# Side-chain choices in a minibinder for ribosomal protein L36

The target is ribosomal protein L36 from Cyanobacteriota.

Target sequence: MRRPSQLTRLIWDFYRENHEELQRLQPLAKCKVYRRWGVLHIQCVSQDMADLMAASQKLLREPISQMRLAQKIKISVKNMTVAVFDVKPDTIIA

Starting binder sequence: QSPLARHLIDVYERALPVAVAALPGNPEIRRVYESYESLKRREGALAAADEVAARITELIRQERARGVDPEMARHAFRLFGLLARFVRREREAQ

Here is the predicted structure of the unmutated complex.
């Protein structure tokens, strides 16, 4: 079984005090999460999981914005893109 | 030191002045800032972040106990706590 990436653990740690939000993001454990060229890739094992992650876009955006980890988040299944959404950098930290 | 660790340390260093500015009447915040800069010069950013993270975690607990919840300070303090956990994991892996 693959252990969660450092990126997944950072996202979960961001919500560690927010039980409901953390529960919604637990499926990231089964996703391959990595960064490349300003994009955070979330590669899901199934369409259902990809739909769930896409529905959670606000929850995904916030930690990536505040930690400035990427400019876009891309959700995919078997290398087919399901959703792409932009992430604006957090101006508080600028 | 990994590229992700370097990136997060940079984010942390940008957030530290924001935390200081958000709690101007709290002298412990100034001591935390001074501790970080001094320790960073002696032992590097990773060790400095670990030491400062423990103090920031306590300050977050105190502010919540007082019922003070400034939005800007919460963002900065959340990032400090997250960095602290990341730094401890990096040191334990060495």
């Amino acid at each position: 079984m693959r252990r969660p990436s450092q990126l997944t653990r950072l996202i979960w740690d961001f919500y560690r005090e927010n039980h409901e939000e953390l529960q919604r993001l637990q499926p990231l454990a089964k996703c391959k999460v990595y960064r490349r060229w300003g994009v955070l890739h979330i590669q899901c094992v199934s369409q259902d999981m990809a739909d769930l992650m896409a529905a959670s876009q606000k929850l995904l955006r916030e930690p990536i914005s505040q930690m400035r980890l990427a400019q876009k988040i891309k959700i995919s299944v078997k290398n087919m893109t399901v959703a792409v959404f932009d992430v604006k950098p957090d101006t508080i930290i600028a | 030191q990994s590229p992700l660790a370097r990136h997060l340390i940079d984010v942390y260093e940008r957030a530290l002045p924001v935390a200081v500015a958000a709690l101007p009447g709290n002298p412990e915040i100034r001591r935390v800032y001074e501790s970080y800069e001094s320790l960073k010069r002696r032992e590097g950013a990773l060790a400095a972040a670990d030491e400062v993270a423990a103090r920031i975690t306590e300050l977050i607990r105190q502010e919540r106990a007082r019922g003070v919840d400034p939005e800007m300070a919460r963002h900065a303090f959340r990032l400090f706590g997250l960095l602290a956990r990341f730094v401890r994991r990096e040191r334990e892996a060495q």

Every structure and every effect on binding described here comes from computation, and none has been measured in the lab.

## Binder helix 4 against the target's helices

The first candidate changes the binder's phenylalanine 86 to leucine, and is predicted to bind worse than the starting design, which remains the baseline. Phe86, on helix 4, rests against target Gln6 and Leu10. The leucine variant cannot be placed reliably, so the loss of the broad aromatic surface is only a possible explanation.

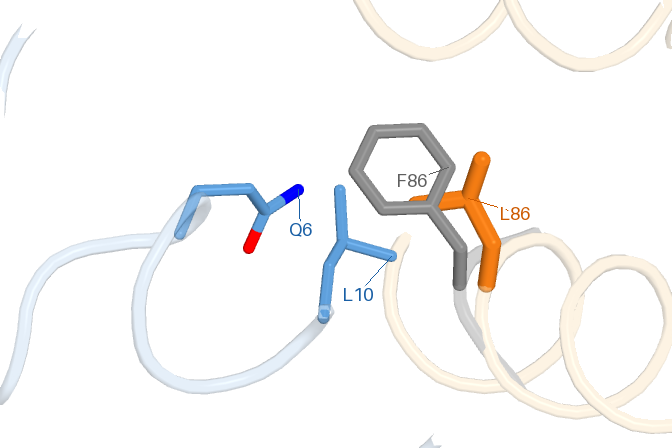
Phenylalanine 86 to leucine, with the old side chain in gray, the new one in orange, and target Gln6 and Leu10 in blue. Dashes in these pictures mark polar contacts in a single prediction; the discussion ignores those that don't recur across predictions.

Changing leucine 82 to alanine, one helical turn away, comes out far ahead in the prediction. Leucine contacts target Leu10, Asp13, Phe14 and Met67, while alanine keeps only Asp13 and Phe14. Elsewhere, binder Ala76 picks up target Ile93 and binder Phe77 picks up target Glu17, although some other contacts lapse. The smaller side chain probably lets the helix settle more comfortably. This candidate becomes the baseline.

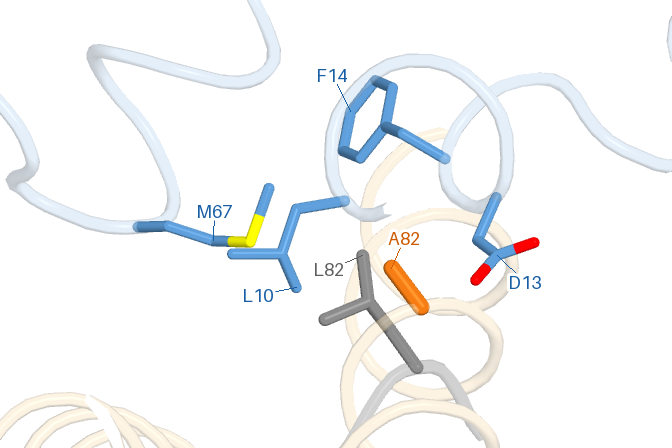
Leucine 82 to alanine, beside target Leu10, Asp13, Phe14 and Met67.

Next door, leucine 83 to glutamine is predicted to bind far worse. Both side chains only graze target Met67, but binder Ala76 loses target Ile93, and binder Arg78 loses its salt bridge to target Glu21. A polar amide may unsettle the hydrophobic packing that positions helix 4.

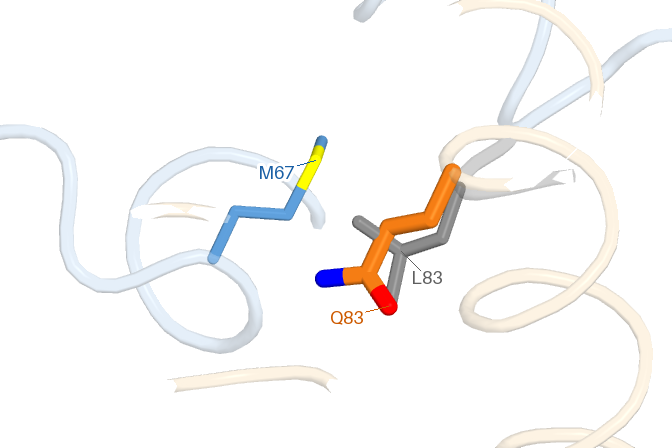
Leucine 83 to glutamine, near target Met67.

## Helix 4 from the target's tail to its loop at Glu17

Methionine 72 to alanine leaves the prediction about level, so the baseline stays. Methionine lies against Ile92 and Ile93 in the target's C-terminal tail, whereas alanine makes no lasting contact. That hydrophobic patch apparently gains little from the methionine.

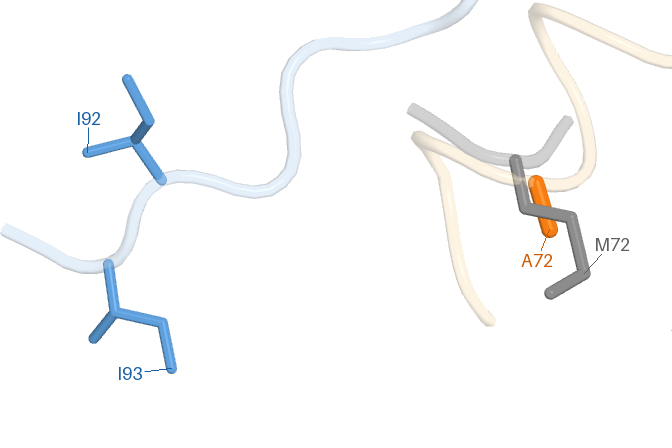
Methionine 72 to alanine, with target Ile92 and Ile93.

The candidate with histidine 75 to arginine is predicted to bind better. Histidine hydrogen-bonds to target Glu62 and leans on target Ile92. Arginine instead bonds to the target backbone at Thr91 and Ile93, while binder Arg14 and Phe80 gain contacts with the same tail. Its length and hydrogen-bond donors plausibly suit the exposed carbonyls of a loop. Arg75 joins Ala82 in the baseline.

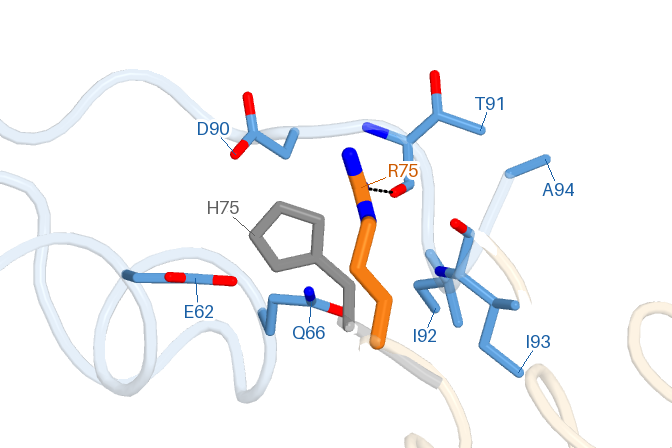
Histidine 75 to arginine, with target Glu62, Gln66 and the stretch from Asp90 to Ala94.

With phenylalanine 77 to tryptophan, predicted binding is essentially unchanged. Phenylalanine touches target Glu17. Tryptophan hydrogen-bonds to that residue and adds packing and a backbone hydrogen bond at target Arg16. New polar contacts may only repay the cost of displacing water, and the substitution is not kept.

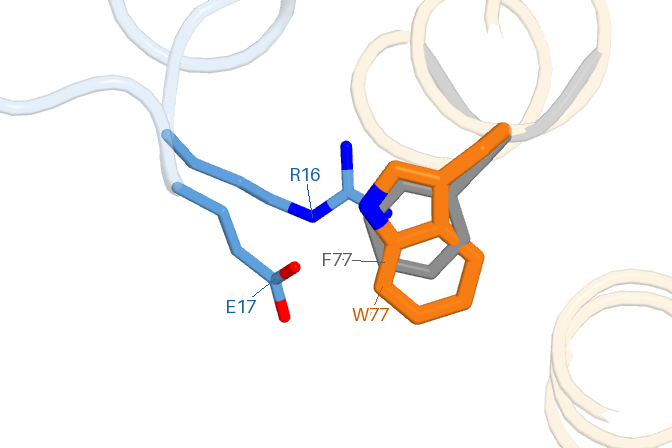
Phenylalanine 77 to tryptophan, beside target Arg16 and Glu17.

Phenylalanine 80 to valine comes out far behind in the prediction. The ring reaches target Ile93, but valine has no steady partner on the target. Binder Met72 also loses Ile93, and binder Arg75 gives up its bonds to the tail's backbone. This suggests that the large side chain supports the whole arrangement around the tail.

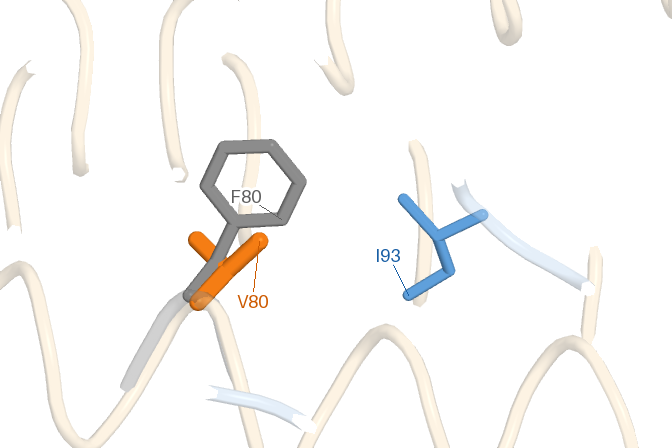
Phenylalanine 80 to valine, near target Ile93.

Changing alanine 82 to tyrosine is predicted to make binding far worse. In the current baseline, alanine fits against target Asp13, Phe14 and Met67. The tyrosine variant gives no trustworthy binding geometry to inspect, but crowding would agree with alanine's advantage over leucine.

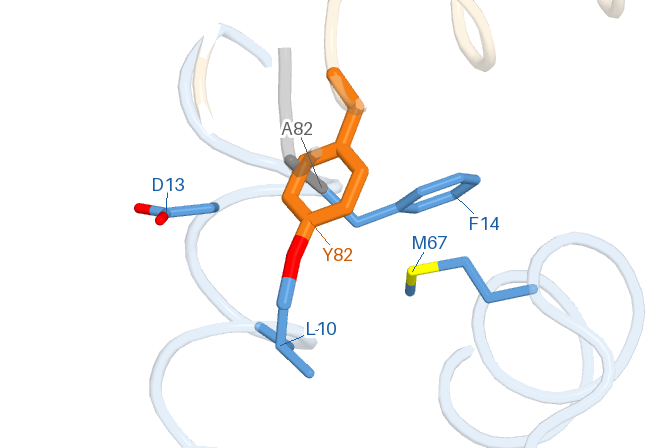
Alanine 82 to tyrosine, with target Leu10, Asp13, Phe14 and Met67.

Methionine 72 to proline comes out neither ahead nor behind in the prediction. Packing against target Ile93 fades to a light touch, and binder Arg75 trades a backbone bond at target Thr91 for one at Ala94. As with alanine, the position seems tolerant. The baseline keeps methionine.

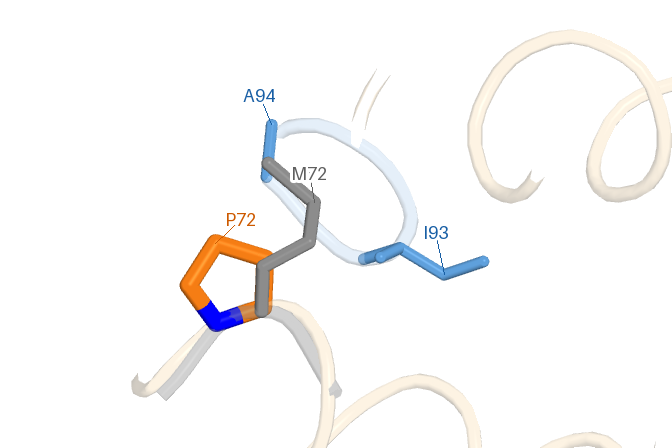
Methionine 72 to proline, near target Ile93 and Ala94.

## The face formed by binder helices 1 and 4

The next candidate combines valine 18 to glutamate, phenylalanine 77 to alanine, alanine 82 to leucine and arginine 89 to isoleucine, and is predicted to bind far worse. The binder shifts on the target. Position 18, on helix 1, loosens its contact with target Ile93, position 77 loses target Glu17, and Leu82 retains only target Met67. Ile89 cannot replace arginine's salt bridge to target Asp13. Renewed bulk at 82 is a reasonable suspect given the earlier comparison, but the four effects cannot be separated here.

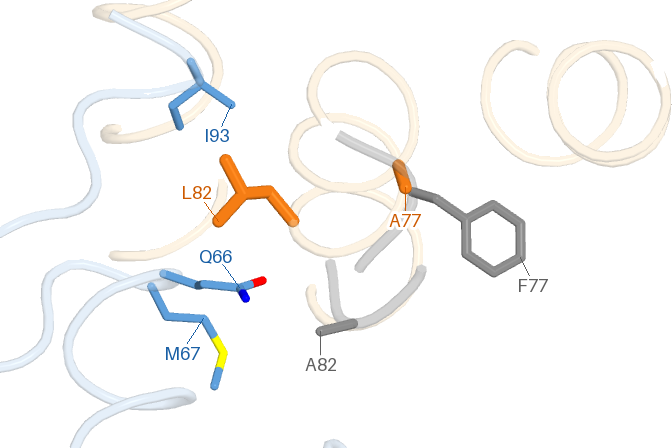
Alanine 82 to leucine and phenylalanine 77 to alanine, with the old binder overlaid on the new pose and target Gln66, Met67 and Ile93 drawn.

Leucine 79 to lysine, on helix 4, falls far behind in the prediction. Leucine sits against target Gln66 and Ile93. Lysine keeps Gln66, swaps Ile93 for Ala94 and forms a salt bridge with target Asp90. The new ion pair apparently does not compensate for putting a charge where a hydrophobic side chain meets the tail.

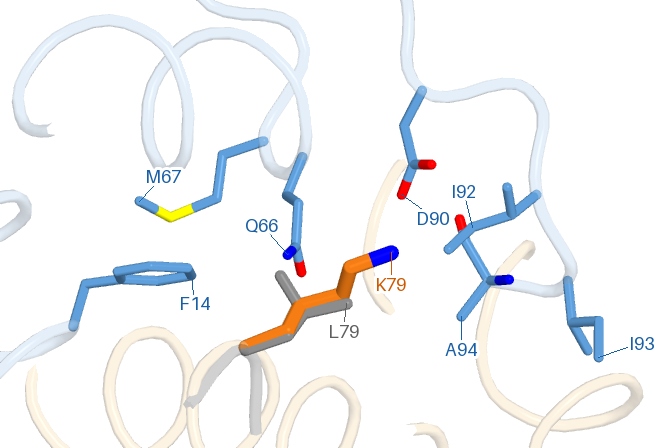
Leucine 79 to lysine, among target residues including Gln66, Asp90, Ile93 and Ala94.

Predicted binding is also far worse for phenylalanine 86 to glutamine. Both residues contact target Leu10, but an amide is probably a poorer partner for leucine than an aromatic ring is. More distant contacts lapse too, including binder Leu79 with target Ile93.

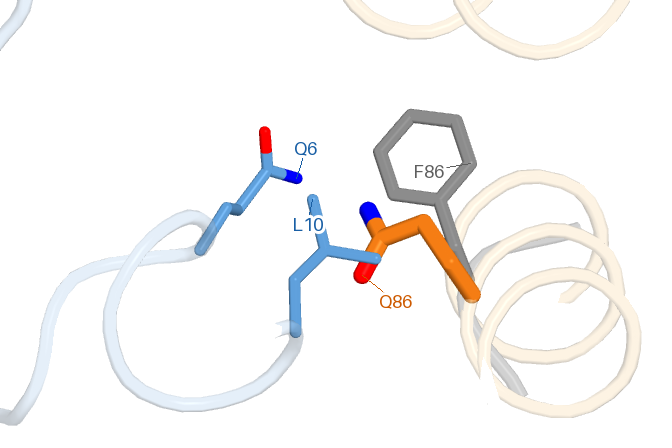
Phenylalanine 86 to glutamine, beside target Gln6 and Leu10.

Together, valine 11 to asparagine, arginine 61 to histidine, phenylalanine 77 to valine and arginine 85 to phenylalanine come out far behind in the prediction. On helix 1, Asn11 keeps valine's contact with target Met67 and adds a bond to the backbone of target Gln66. On helix 3, His61 turns a glancing contact with target Glu17 into a hydrogen bond. Val77 only brushes the loop that phenylalanine rests on, while Phe85 keeps arginine's packing against target Asp13 and Arg16. Hydrogen bonds from binder Arg75 to target Ile93 and from binder Arg78 to target Asn18 disappear. No single substitution can be blamed.

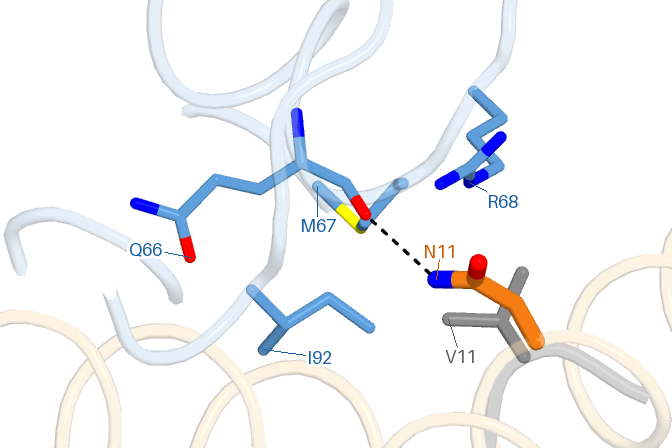
Valine 11 to asparagine, with target Gln66, Met67, Arg68 and Ile92.

Arginine 78 to glutamate is predicted to bind far worse. From helix 4, arginine lies against target Phe14 and Tyr15, hydrogen-bonds to target Asn18 and pairs with target Glu62. The variant has no dependable placement, but a shorter, negative side chain would be expected to lose much of this network and repel the target's nearby glutamates.

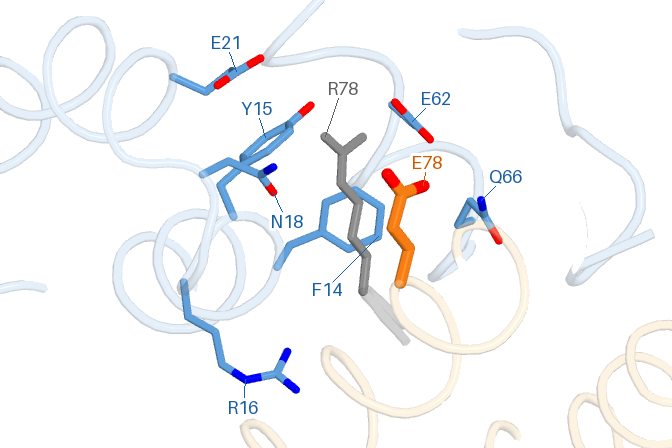
Arginine 78 to glutamate, with the variant overlaid on the baseline pose near target Phe14, Tyr15, Asn18, Glu21 and Glu62.

Phenylalanine 86 to isoleucine lands far behind in the prediction. Isoleucine keeps the contact with target Leu10 and adds target Gln6, although binder Glu90 loses its hydrogen bond to that glutamine. These contacts hardly explain so large a drop. Taken with leucine and glutamine, the result suggests that the ring's size and flat shape matter beyond hydrophobicity alone.

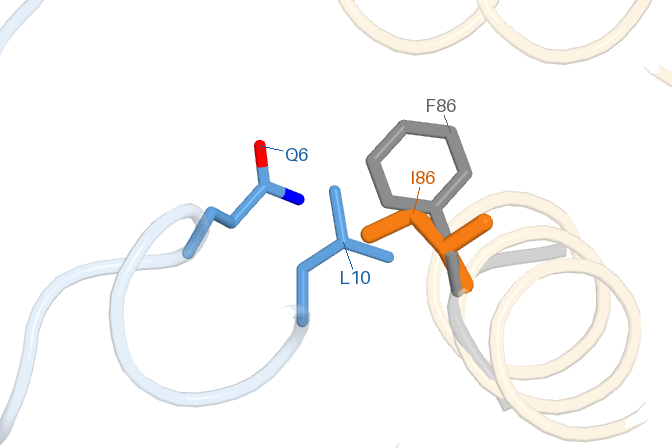
Phenylalanine 86 to isoleucine, with target Gln6 and Leu10.

## Helix 1 and the margins of the interface

The candidate with histidine 7 to tyrosine is predicted to bind worse. Either residue hydrogen-bonds to the backbone of target Met67 and Arg68, and tyrosine extends the packing from target Arg68 to Leu69. Among mixed changes elsewhere, binder Arg14 loses target Ile92 and binder Arg75 loses its bond to target Ile93. The larger ring may nudge the binder away from its fit against the tail.

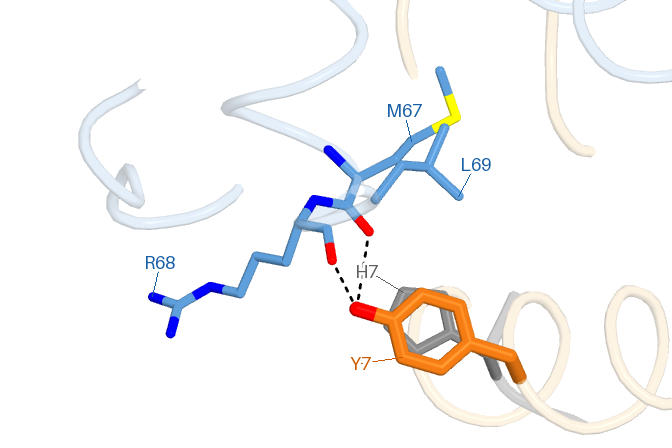
Histidine 7 to tyrosine, beside target Met67, Arg68 and Leu69.

Combining tyrosine 12 to phenylalanine, valine 32 to threonine, alanine 76 to leucine and valine 87 to phenylalanine comes out ahead in the prediction. Positions 12, 32 and 87, on helices 1, 2 and 4, make no lasting target contact before or after, and Leu76 touches target Ile93 more lightly than alanine does. Binder Arg78 regains its salt bridge to target Glu21, and binder Phe86 and Arg89 engage target Gln6, while some tail contacts are lost. The benefit may be indirect, through the binder's own packing, and cannot be assigned to one substitution. All four enter the baseline.

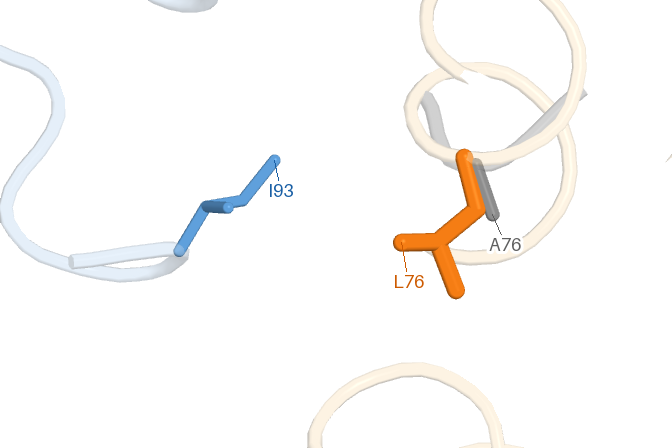
Alanine 76 to leucine, near target Ile93.

## The whole interface

That last candidate is the best overall and is predicted to bind far better than the start. It carries Phe12, Thr32, Arg75, Leu76, Ala82 and Phe87.

Final binder sequence: QSPLARHLIDVFERALPVAVAALPGNPEIRRTYESYESLKRREGALAAADEVAARITELIRQERARGVDPEMARRLFRLFGALARFFRREREAQ

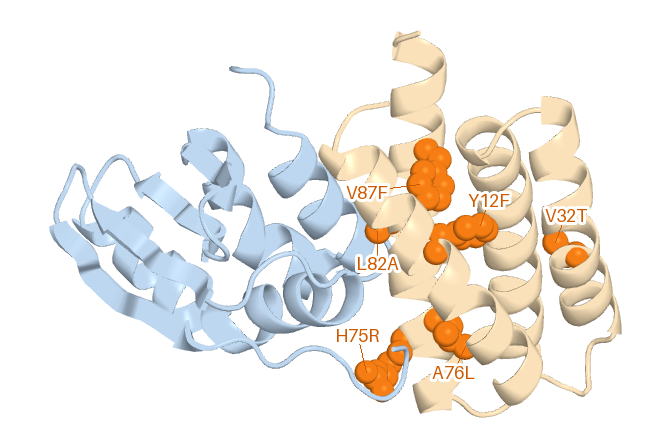
The final complex, with the target in pale blue, the binder in pale orange and side chains that differ from the start as orange spheres.

The predictions favor an interface carried mainly by binder helix 4. Position 82 does best as a small alanine against target Asp13 and Phe14, and position 86 as phenylalanine against target Gln6 and Leu10. Arginine suits positions 75 and 78: in the final model, Arg75 pairs with target Glu62 and Asp90, while Arg78 lies on target Phe14 and Tyr15 and pairs with Glu21. Hydrophobic Leu79, Phe80 and Leu83 are favored near target Met67 and the tail. On helix 1, histidine is preferred to tyrosine at position 7. Position 72 tolerates alanine or proline, and 77 accepts tryptophan.

The predictions argue against bulk at 82, a negative charge at 78, lysine at 79, glutamine at 83, and trading the rings at 80 or 86 for smaller side chains. An added hydrogen bond or salt bridge is not enough by itself to improve predicted binding, so check what it displaces.